# Substitutions in a minibinder designed against a DUF2442 domain-containing protein

The starting design is an 88-residue minibinder that lies across a DUF2442 domain-containing protein from Cytophagales. All structures and binding effects described here are computed, with none measured.

Target sequence: MKYERIPHITQILKVEPFKVTCLWNTGEVRVKEFEEDLKQWKADDYEMLLSLIDYDTFRYVSVGETGTLQWVNVPVTFTFDGETRTEPLDLDPIVLYETSKPLSAYRLVPVEEAA

Starting design: GVSYYSYILNKKDLRALLNGFFPEILKAYKEVAESYYKDNPKRRKEIEEKLKEMKKLAESDDPDDLGKAIYLMKQLRKEVPEDDEKAQ

This is the structural model for those sequences.
């Protein structure tokens, strides 16, 4: 689908080890699972992102000003052109939208084995 | 006390934040510029020029360029689309 608006999170509904259920500006409730991300980050040795493998760090996720997931307890610093910025670790809302699943994907169990 | 993790991002970290979905990010903003700002050619051109610069910076092997790409991405996130920007 062609984007008419950038998707953004309006509210976190639930935080679990290691998934976050969110209400989006599309009206959708979607679940972002981080287990595959954490496995990939561990395999690639991304130390900054691996801080999130500690649930006591992860669980303090919040909605950022721009409708993304952020961790104010994980400040990150980057530089360019002699300027230095320190901001909460955050993830891009488009990435989160594209890699999350609608809540309905978790409640449908088409099991026919009883027959 | 609360424990904080603080990180100075190196090239590897910056590429992780840009990751393989960066083309999707560029595509999304291009589509929004074409539809949301179709009647605002100045704003559309500003976004398109920023996207072109971000793409070039993200392809660089220089951590400074990667940091700038992330900075521009975060700025764009704040600017597009904003309800206040549509009213202006």
């Amino acid at each position: 689908m062609k984007y008419e608006r950038i998707p953004h999170i309006t509210q976190i509904l639930k935080v679990e080890p290691f998934k976050v259920t969110c209400l989006w500006n599309t009206g959708e409730v979607r679940v972002k699972e981080f287990e595959e991300d954490l496995k990939q980050w561990k395999a690639d040795d991304y130390e900054m992102l691996l801080s999130l493998i500690d649930y006591d760090t992860f669980r303090y996720v919040s909605v950022g000003e721009t409708g993304t997931l952020q961790w104010v307890n994980v400040p990150v610093t980057f530089t360019f052109d002699g300027e230095t910025r320190t901001e909460p670790l955050d993830l891009d809302p488009i990435v989160l939208y594209e890699t999350s699943k609608p809540l309905s994907a978790y409640r449908l169990v088409p099991v026919e084995e009883a027959a | 006390g609360v424990s904080y993790y603080s990180y100075i991002l190196n090239k590897k970290d910056l590429r992780a934040l840009l990751n393989g979905f960066f083309p999707e990010i560029l595509k999304a903003y291009k589509e929004v510029a074409e539809s949301y700002y179709k009647d605002n050619p100045k704003r559309r051109k500003e976004i398109e020029e920023k996207l072109k610069e971000m793409k070039k910076l993200a392809e660089s092997d220089d951590p400074d360029d990667l940091g700038k790409a992330i900075y521009l991405m975060k700025q764009l996130r704040k600017e597009v689309p904003e309800d206040d920007e549509k009213a202006q």

The binder's N-terminal loop runs alongside the target's N73–T77, pairing with it through backbone hydrogen bonds. Helix 1 reaches from the target's Y46 and M48, across I94 and V95, to Y3. Helix 3 covers the target's F78 and F80 and brings basic side chains to D81, E87, D90 and D92. Each candidate below adds substitutions, named by binder position, to the best design so far.

1. Y4S/R77E alters a loop tyrosine resting on the target's N73 and a helix 3 arginine that forms salt bridges with the target's D90 and D92. Predicted binding for this candidate is far weaker than for the starting design. No reliable pose emerges, plausibly because the glutamate faces two aspartates that repel it.

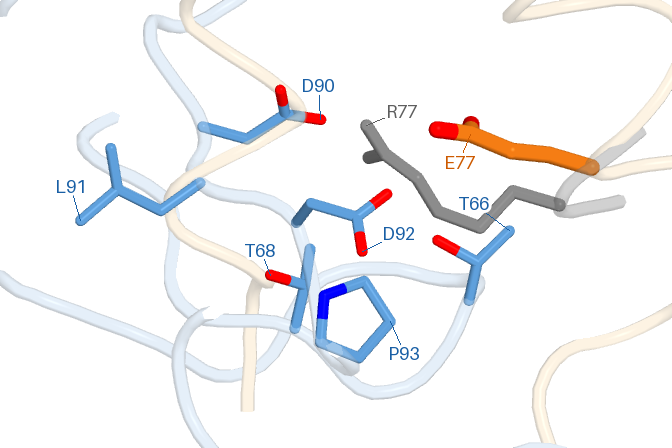
R77E, laid onto the earlier pose near the target's D90 and D92, with the old side chain gray, the new one orange and target residues blue. Throughout, dashed lines are the polar contacts of just the one model drawn; the description keeps to bonds found in a majority of the models.

2. Y4S/K68H pairs the same loop substitution with replacement of a lysine that touches the target's F80 and pairs with D81. In short, binding is likely unchanged. The serine loses contact, while the histidine keeps F80 without the salt bridge. Both losses seem tolerable, which points to R77E as the problem in the first candidate.

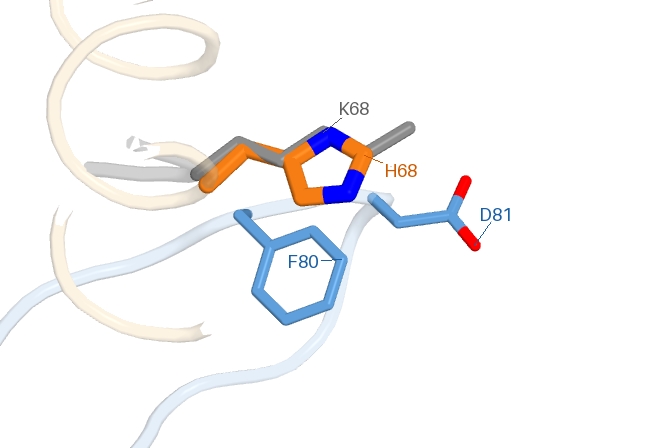
K68H beside the target's F80 and D81.

3. S6F/G67M enlarges a loop serine that grazes the target's P75 and a helix 3 glycine that skims F78–F80. The computed outcome, relative to the starting design, is a loss. The phenylalanine finds no lasting partner. The methionine meets the target's F78, but binder L9 loses its backbone bond to the target's T77, suggesting that added bulk disturbs the fit.

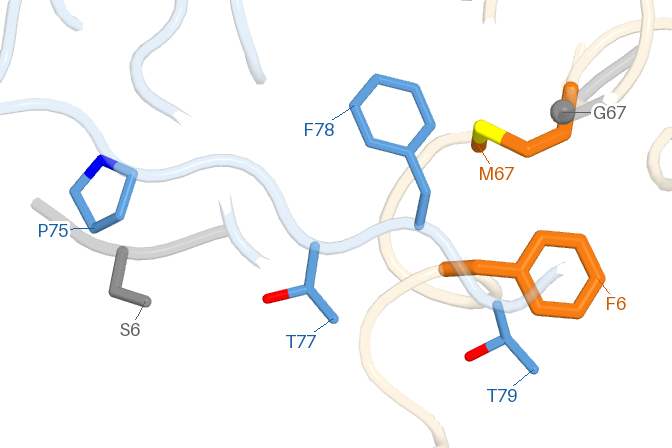
G67M and S6F with the target's P75, T77, F78 and T79.

4. D64H/R77N replaces a helix 3 aspartate, which touches the target's F80 and bonds to the D81 backbone, along with the salt-bridging arginine. Under this pair, modelled binding is worse. The histidine lies against the target's T79 and F80 without that bond. The asparagine retains the target's T66 and P93 but neither salt bridge, again suggesting that positive charge matters here.

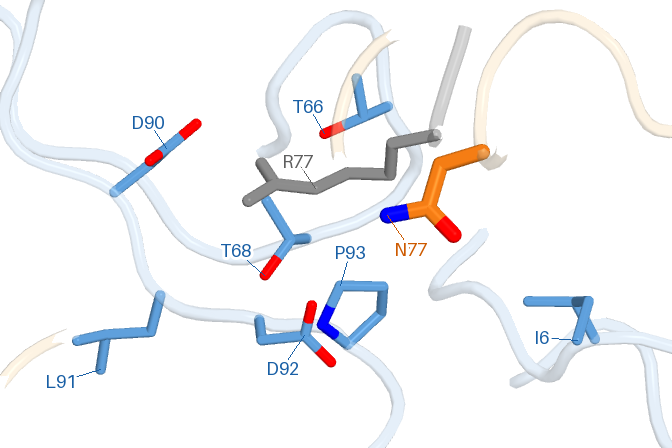
R77N near the target's T66, D90, D92 and P93.

5. S6I/E31F changes the serine near the target's P75 and a helix 1 glutamate hydrogen-bonded to the target's Y3 backbone. This candidate is predicted to bind more weakly than the starting design. The isoleucine meets the target's P75 and the phenylalanine covers M1 and Y3. These contacts may not repay the lost hydrogen bond and the separation of binder L9 from the target's F78.

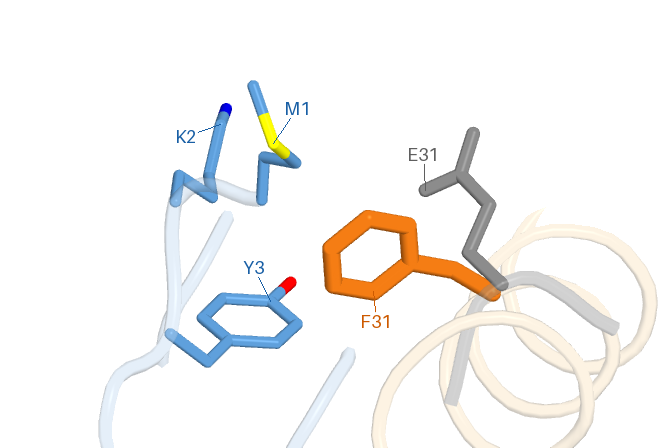
E31F by the target's M1, K2 and Y3, with the old binder laid onto the new pose.

6. G20W/D64N changes a helix 1 glycine with no regular partner and the aspartate close to the target's acidic D81. The expectation is better binding, and both substitutions are carried forward. The tryptophan reaches the target's D37, Q40 and W41. The asparagine removes a like-charge pairing and hydrogen-bonds to both the backbone and the side chain of D81. Either could explain the gain.

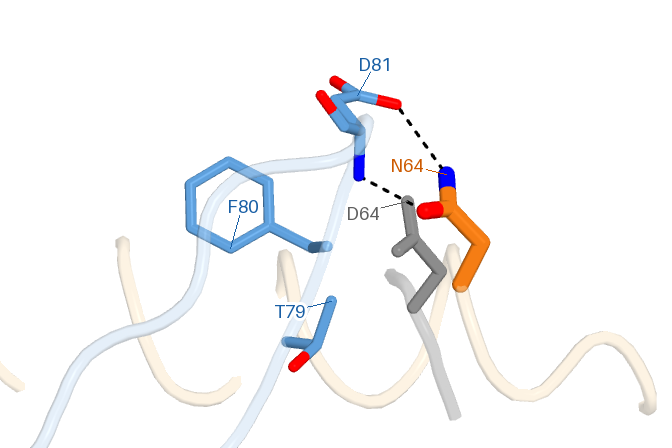
D64N with the target's T79, F80 and D81.

7. A16E/E82D alters a helix 1 alanine against the target's Y46 and a helix 3 glutamate outside the interface. Compared with the best design so far, the predicted result is a wash. The new glutamate still touches Y46 and the aspartate remains unengaged, so the pair is set aside.

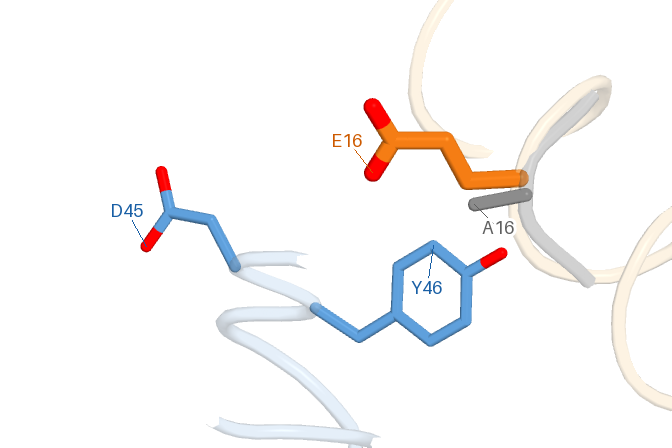
A16E beside the target's D45 and Y46.

8. S3P/D13H replaces a loop serine touching the target's T57 and a helix 1 aspartate that now only brushes Y46. With these, computed binding improves, and both are retained. The proline nestles against the target's D56, T57 and Y60, with a backbone bond to N73, while the histidine hydrogen-bonds to E47. A stiffer loop and less negative charge near an acidic patch may both contribute.

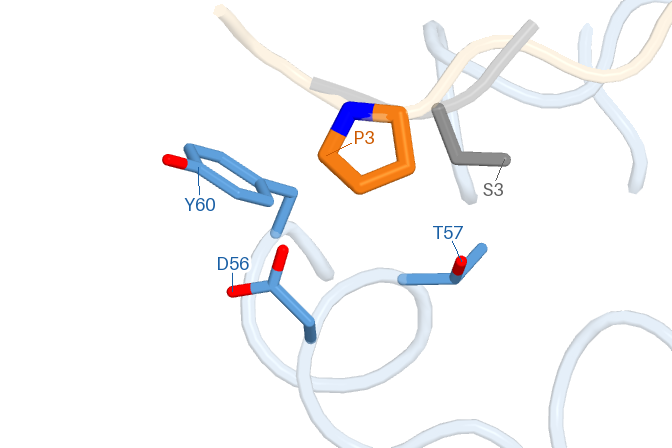
S3P against the target's D56, T57 and Y60.

9. H13E/A16Y changes the histidine bonded to the target's E47 and the alanine against Y46. Modelled binding falls below that of the best design so far. The glutamate bonds to the target's E47 backbone and the tyrosine reaches W41, Y46 and L49, but binder L9 loses side-chain contact with the target's T77 and F78. The returning negative charge or the large ring may be responsible.

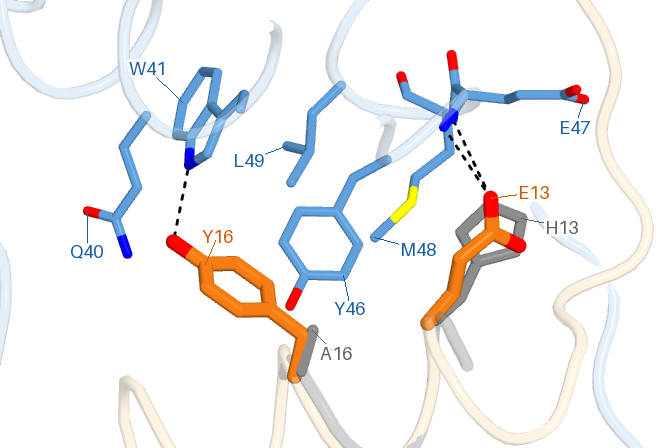
A16Y and H13E near the target's W41, Y46, E47 and L49, with the old binder laid onto the new pose.

10. V2N/L17P replaces a loop valine lying on the target's Y60 and N73 and a helix 1 leucine touching M48. Binding is likely worse. The asparagine disengages, and neighbouring binder P3 leaves the target's D56, T57 and Y60. The new proline still touches M48 but, unable to donate a backbone hydrogen bond, may strain the helix.

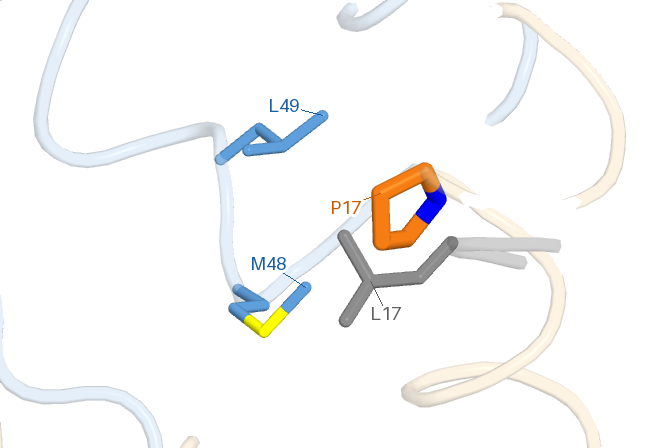
L17P near the target's M48 and L49.

11. L9S/Q88D alters a loop leucine seated among the target's M48, V76, T77 and F78, and the terminal glutamine hydrogen-bonded to R5. Against the best design so far, the prediction is a large loss. The serine keeps only the target's T77, the aspartate scarcely reaches R5, and binder Y7 loses its backbone pairing. The leucine probably anchors the loop, although it is not tested alone.

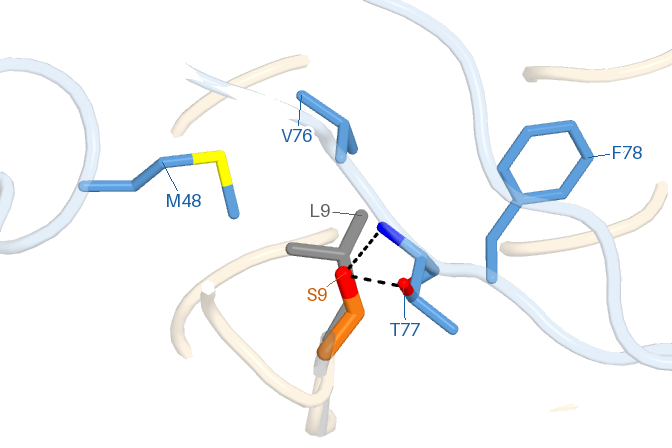
L9S with the target's M48, V76, T77 and F78.

12. Y5H/W20S changes a loop tyrosine against the target's S51, T57 and V74, and the tryptophan spanning D37, Q40, W41 and Y46. Under this pair, predicted binding is better, and both are carried forward. The histidine preserves the tyrosine's contacts and adds a hydrogen bond to the target's T57, while the serine bonds to D44. Well-placed polar groups may be worth more here than large rings.

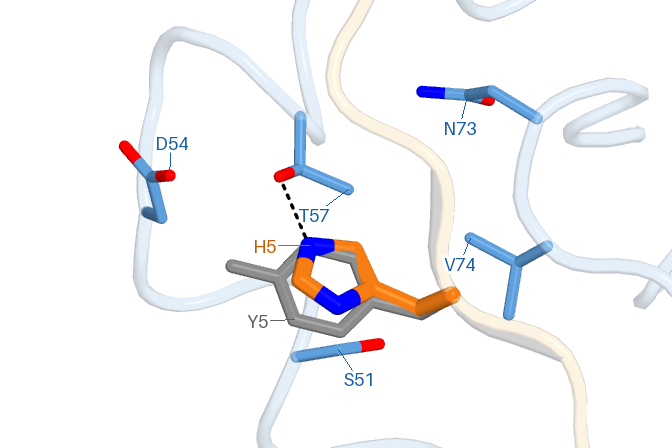
Y5H among the target's S51, T57, N73 and V74.

13. N19G/E31R replaces an unengaged helix 1 asparagine and the glutamate resting on the target's Y3. This candidate's computed binding is weaker than that of the best design so far. The arginine trades the target's Y3 for a salt bridge with E98, and the glycine just brushes Y46. Losing Y3, or loosening the helix with glycine, may outweigh the new charge pair.

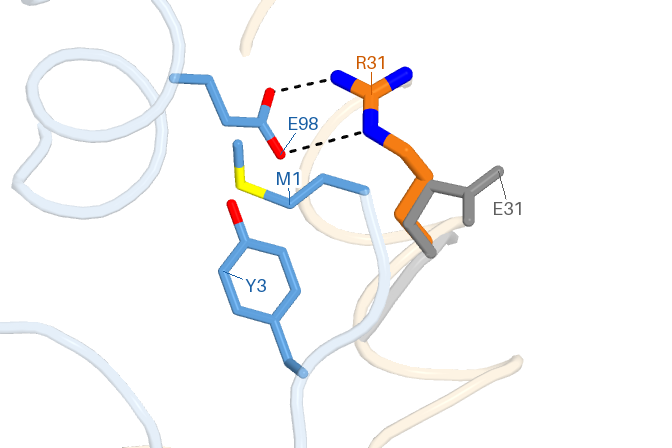
E31R with the target's M1, Y3 and E98.

14. G1Q/A16Y changes the first residue, which has no stable target contact, and the alanine beside the target's Y46. The forecast is worse binding. The glutamine stays unengaged and the tyrosine touches Y46, while binder L17 loses the target's Y46 and binder S20 its bond to D44. Both candidates with this tyrosine decline whereas glutamate is tolerated, hinting that a ring crowds the site.

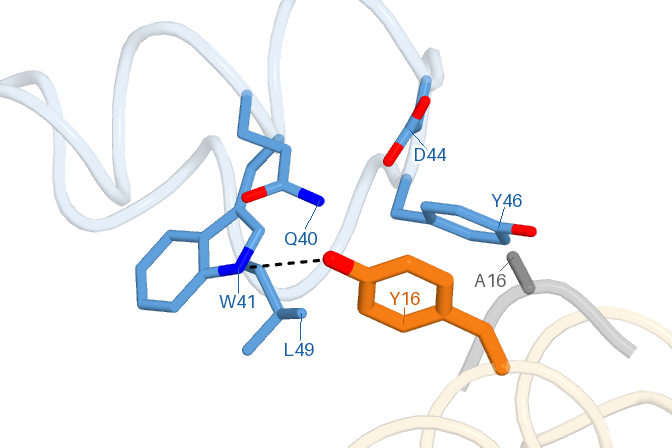
A16Y near the target's W41, D44 and Y46.

15. L17P/N19G alters the leucine, now against the target's Y46, and the unengaged asparagine. The modelled outcome is a large loss relative to the best design so far. Neither new residue holds a contact, the pose shifts, and binder L9 leaves the target's M48. Two helix-disfavouring residues so close together probably distort helix 1.

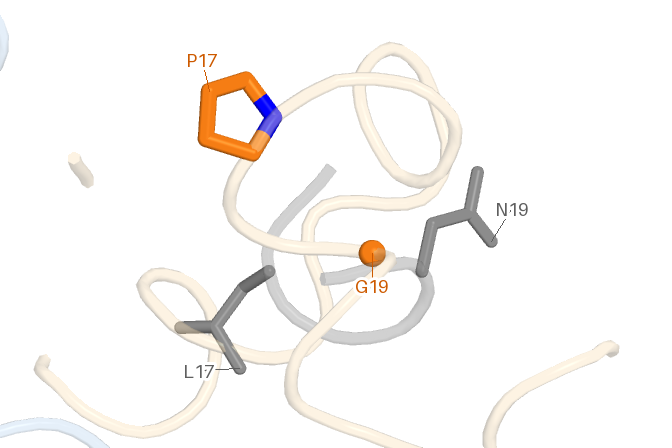
L17P and N19G, with the old binder laid onto the new pose and no target residue close enough to draw.

16. L17P/Y29H changes the same leucine and a helix 1 tyrosine that hydrogen-bonds to the target's D92 and lies against I94. Here, predicted binding is much worse. The proline retains the target's Y46 and the histidine both D92 and I94, so their contacts explain little. Every candidate with L17P declines, consistent with damage to the helix.

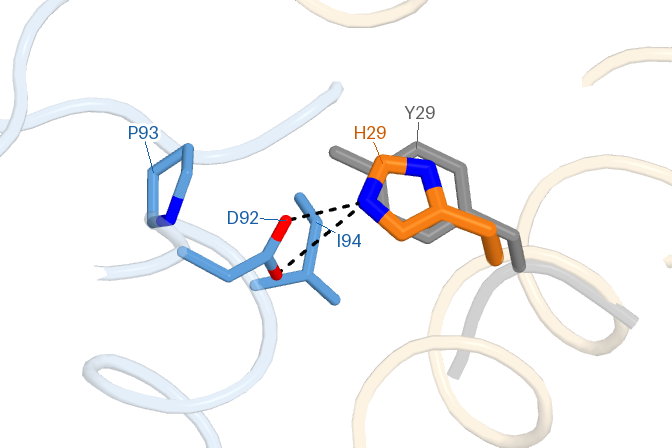
Y29H by the target's D92, P93 and I94.

17. Y29R/Y36N replaces that tyrosine and another in helix 1 that covers the target's Y3–I6 and pairs with the Y3 backbone. This candidate is expected to bind far more weakly than the best design so far. The arginine keeps the target's I94 but loses D92, and the asparagine only grazes E4 and R5. Losing broad aromatic surfaces is a likely cause, though their shares cannot be separated.

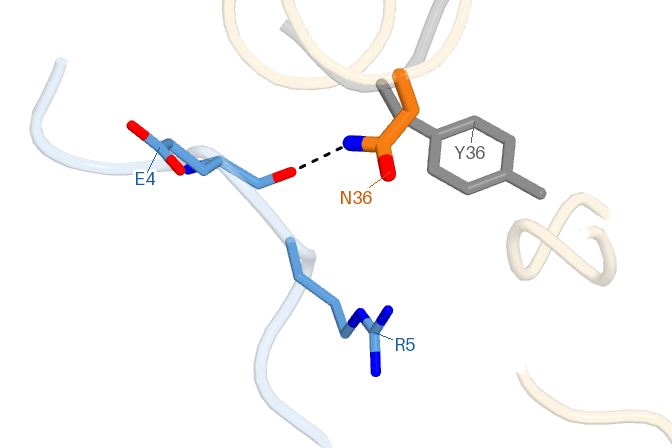
Y36N near the target's E4 and R5, with the old binder laid onto the new pose.

The best design overall is candidate 12, which differs from the start by S3P/Y5H/D13H/G20S/D64N. It is predicted to bind far better than the start, with a confidently modelled interface.

Final design: GVPYHSYILNKKHLRALLNSFFPEILKAYKEVAESYYKDNPKRRKEIEEKLKEMKKLAESDDPNDLGKAIYLMKQLRKEVPEDDEKAQ

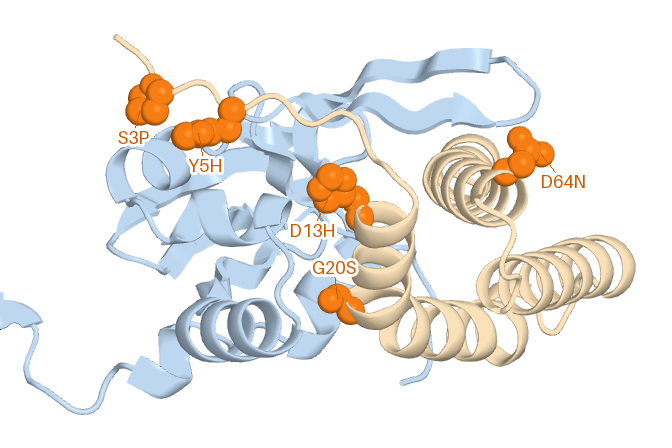
The final complex, with the target pale blue, the binder pale orange and side chains that differ from the start as orange spheres.

Because substitutions come in pairs, the preferences of single positions remain inferences. In the binder's loop, the predictions favor backbone pairing with the target's N73–T77, nonpolar residues at 2 and 3 against the target's Y60, histidine at 5 by T57, and leucine at 9 among M48, V76 and F78. In helix 1 they favor hydrogen-bonding residues at 13 and 20 for the target's E47 and D44, leucine at 17, and tyrosines at 29 and 36 for the target's D92/I94 and Y3–I6. In helix 3 they favor a neutral amide at 64 beside the target's D81 and arginine at 77 for D90 and D92.

The predictions disfavor proline or glycine at binder positions 17 and 19, tyrosine at 16, extra bulk at 6, and phenylalanine or arginine at 31. They also count against losing the positive charge at 77 or the hydrophobic anchor at 9.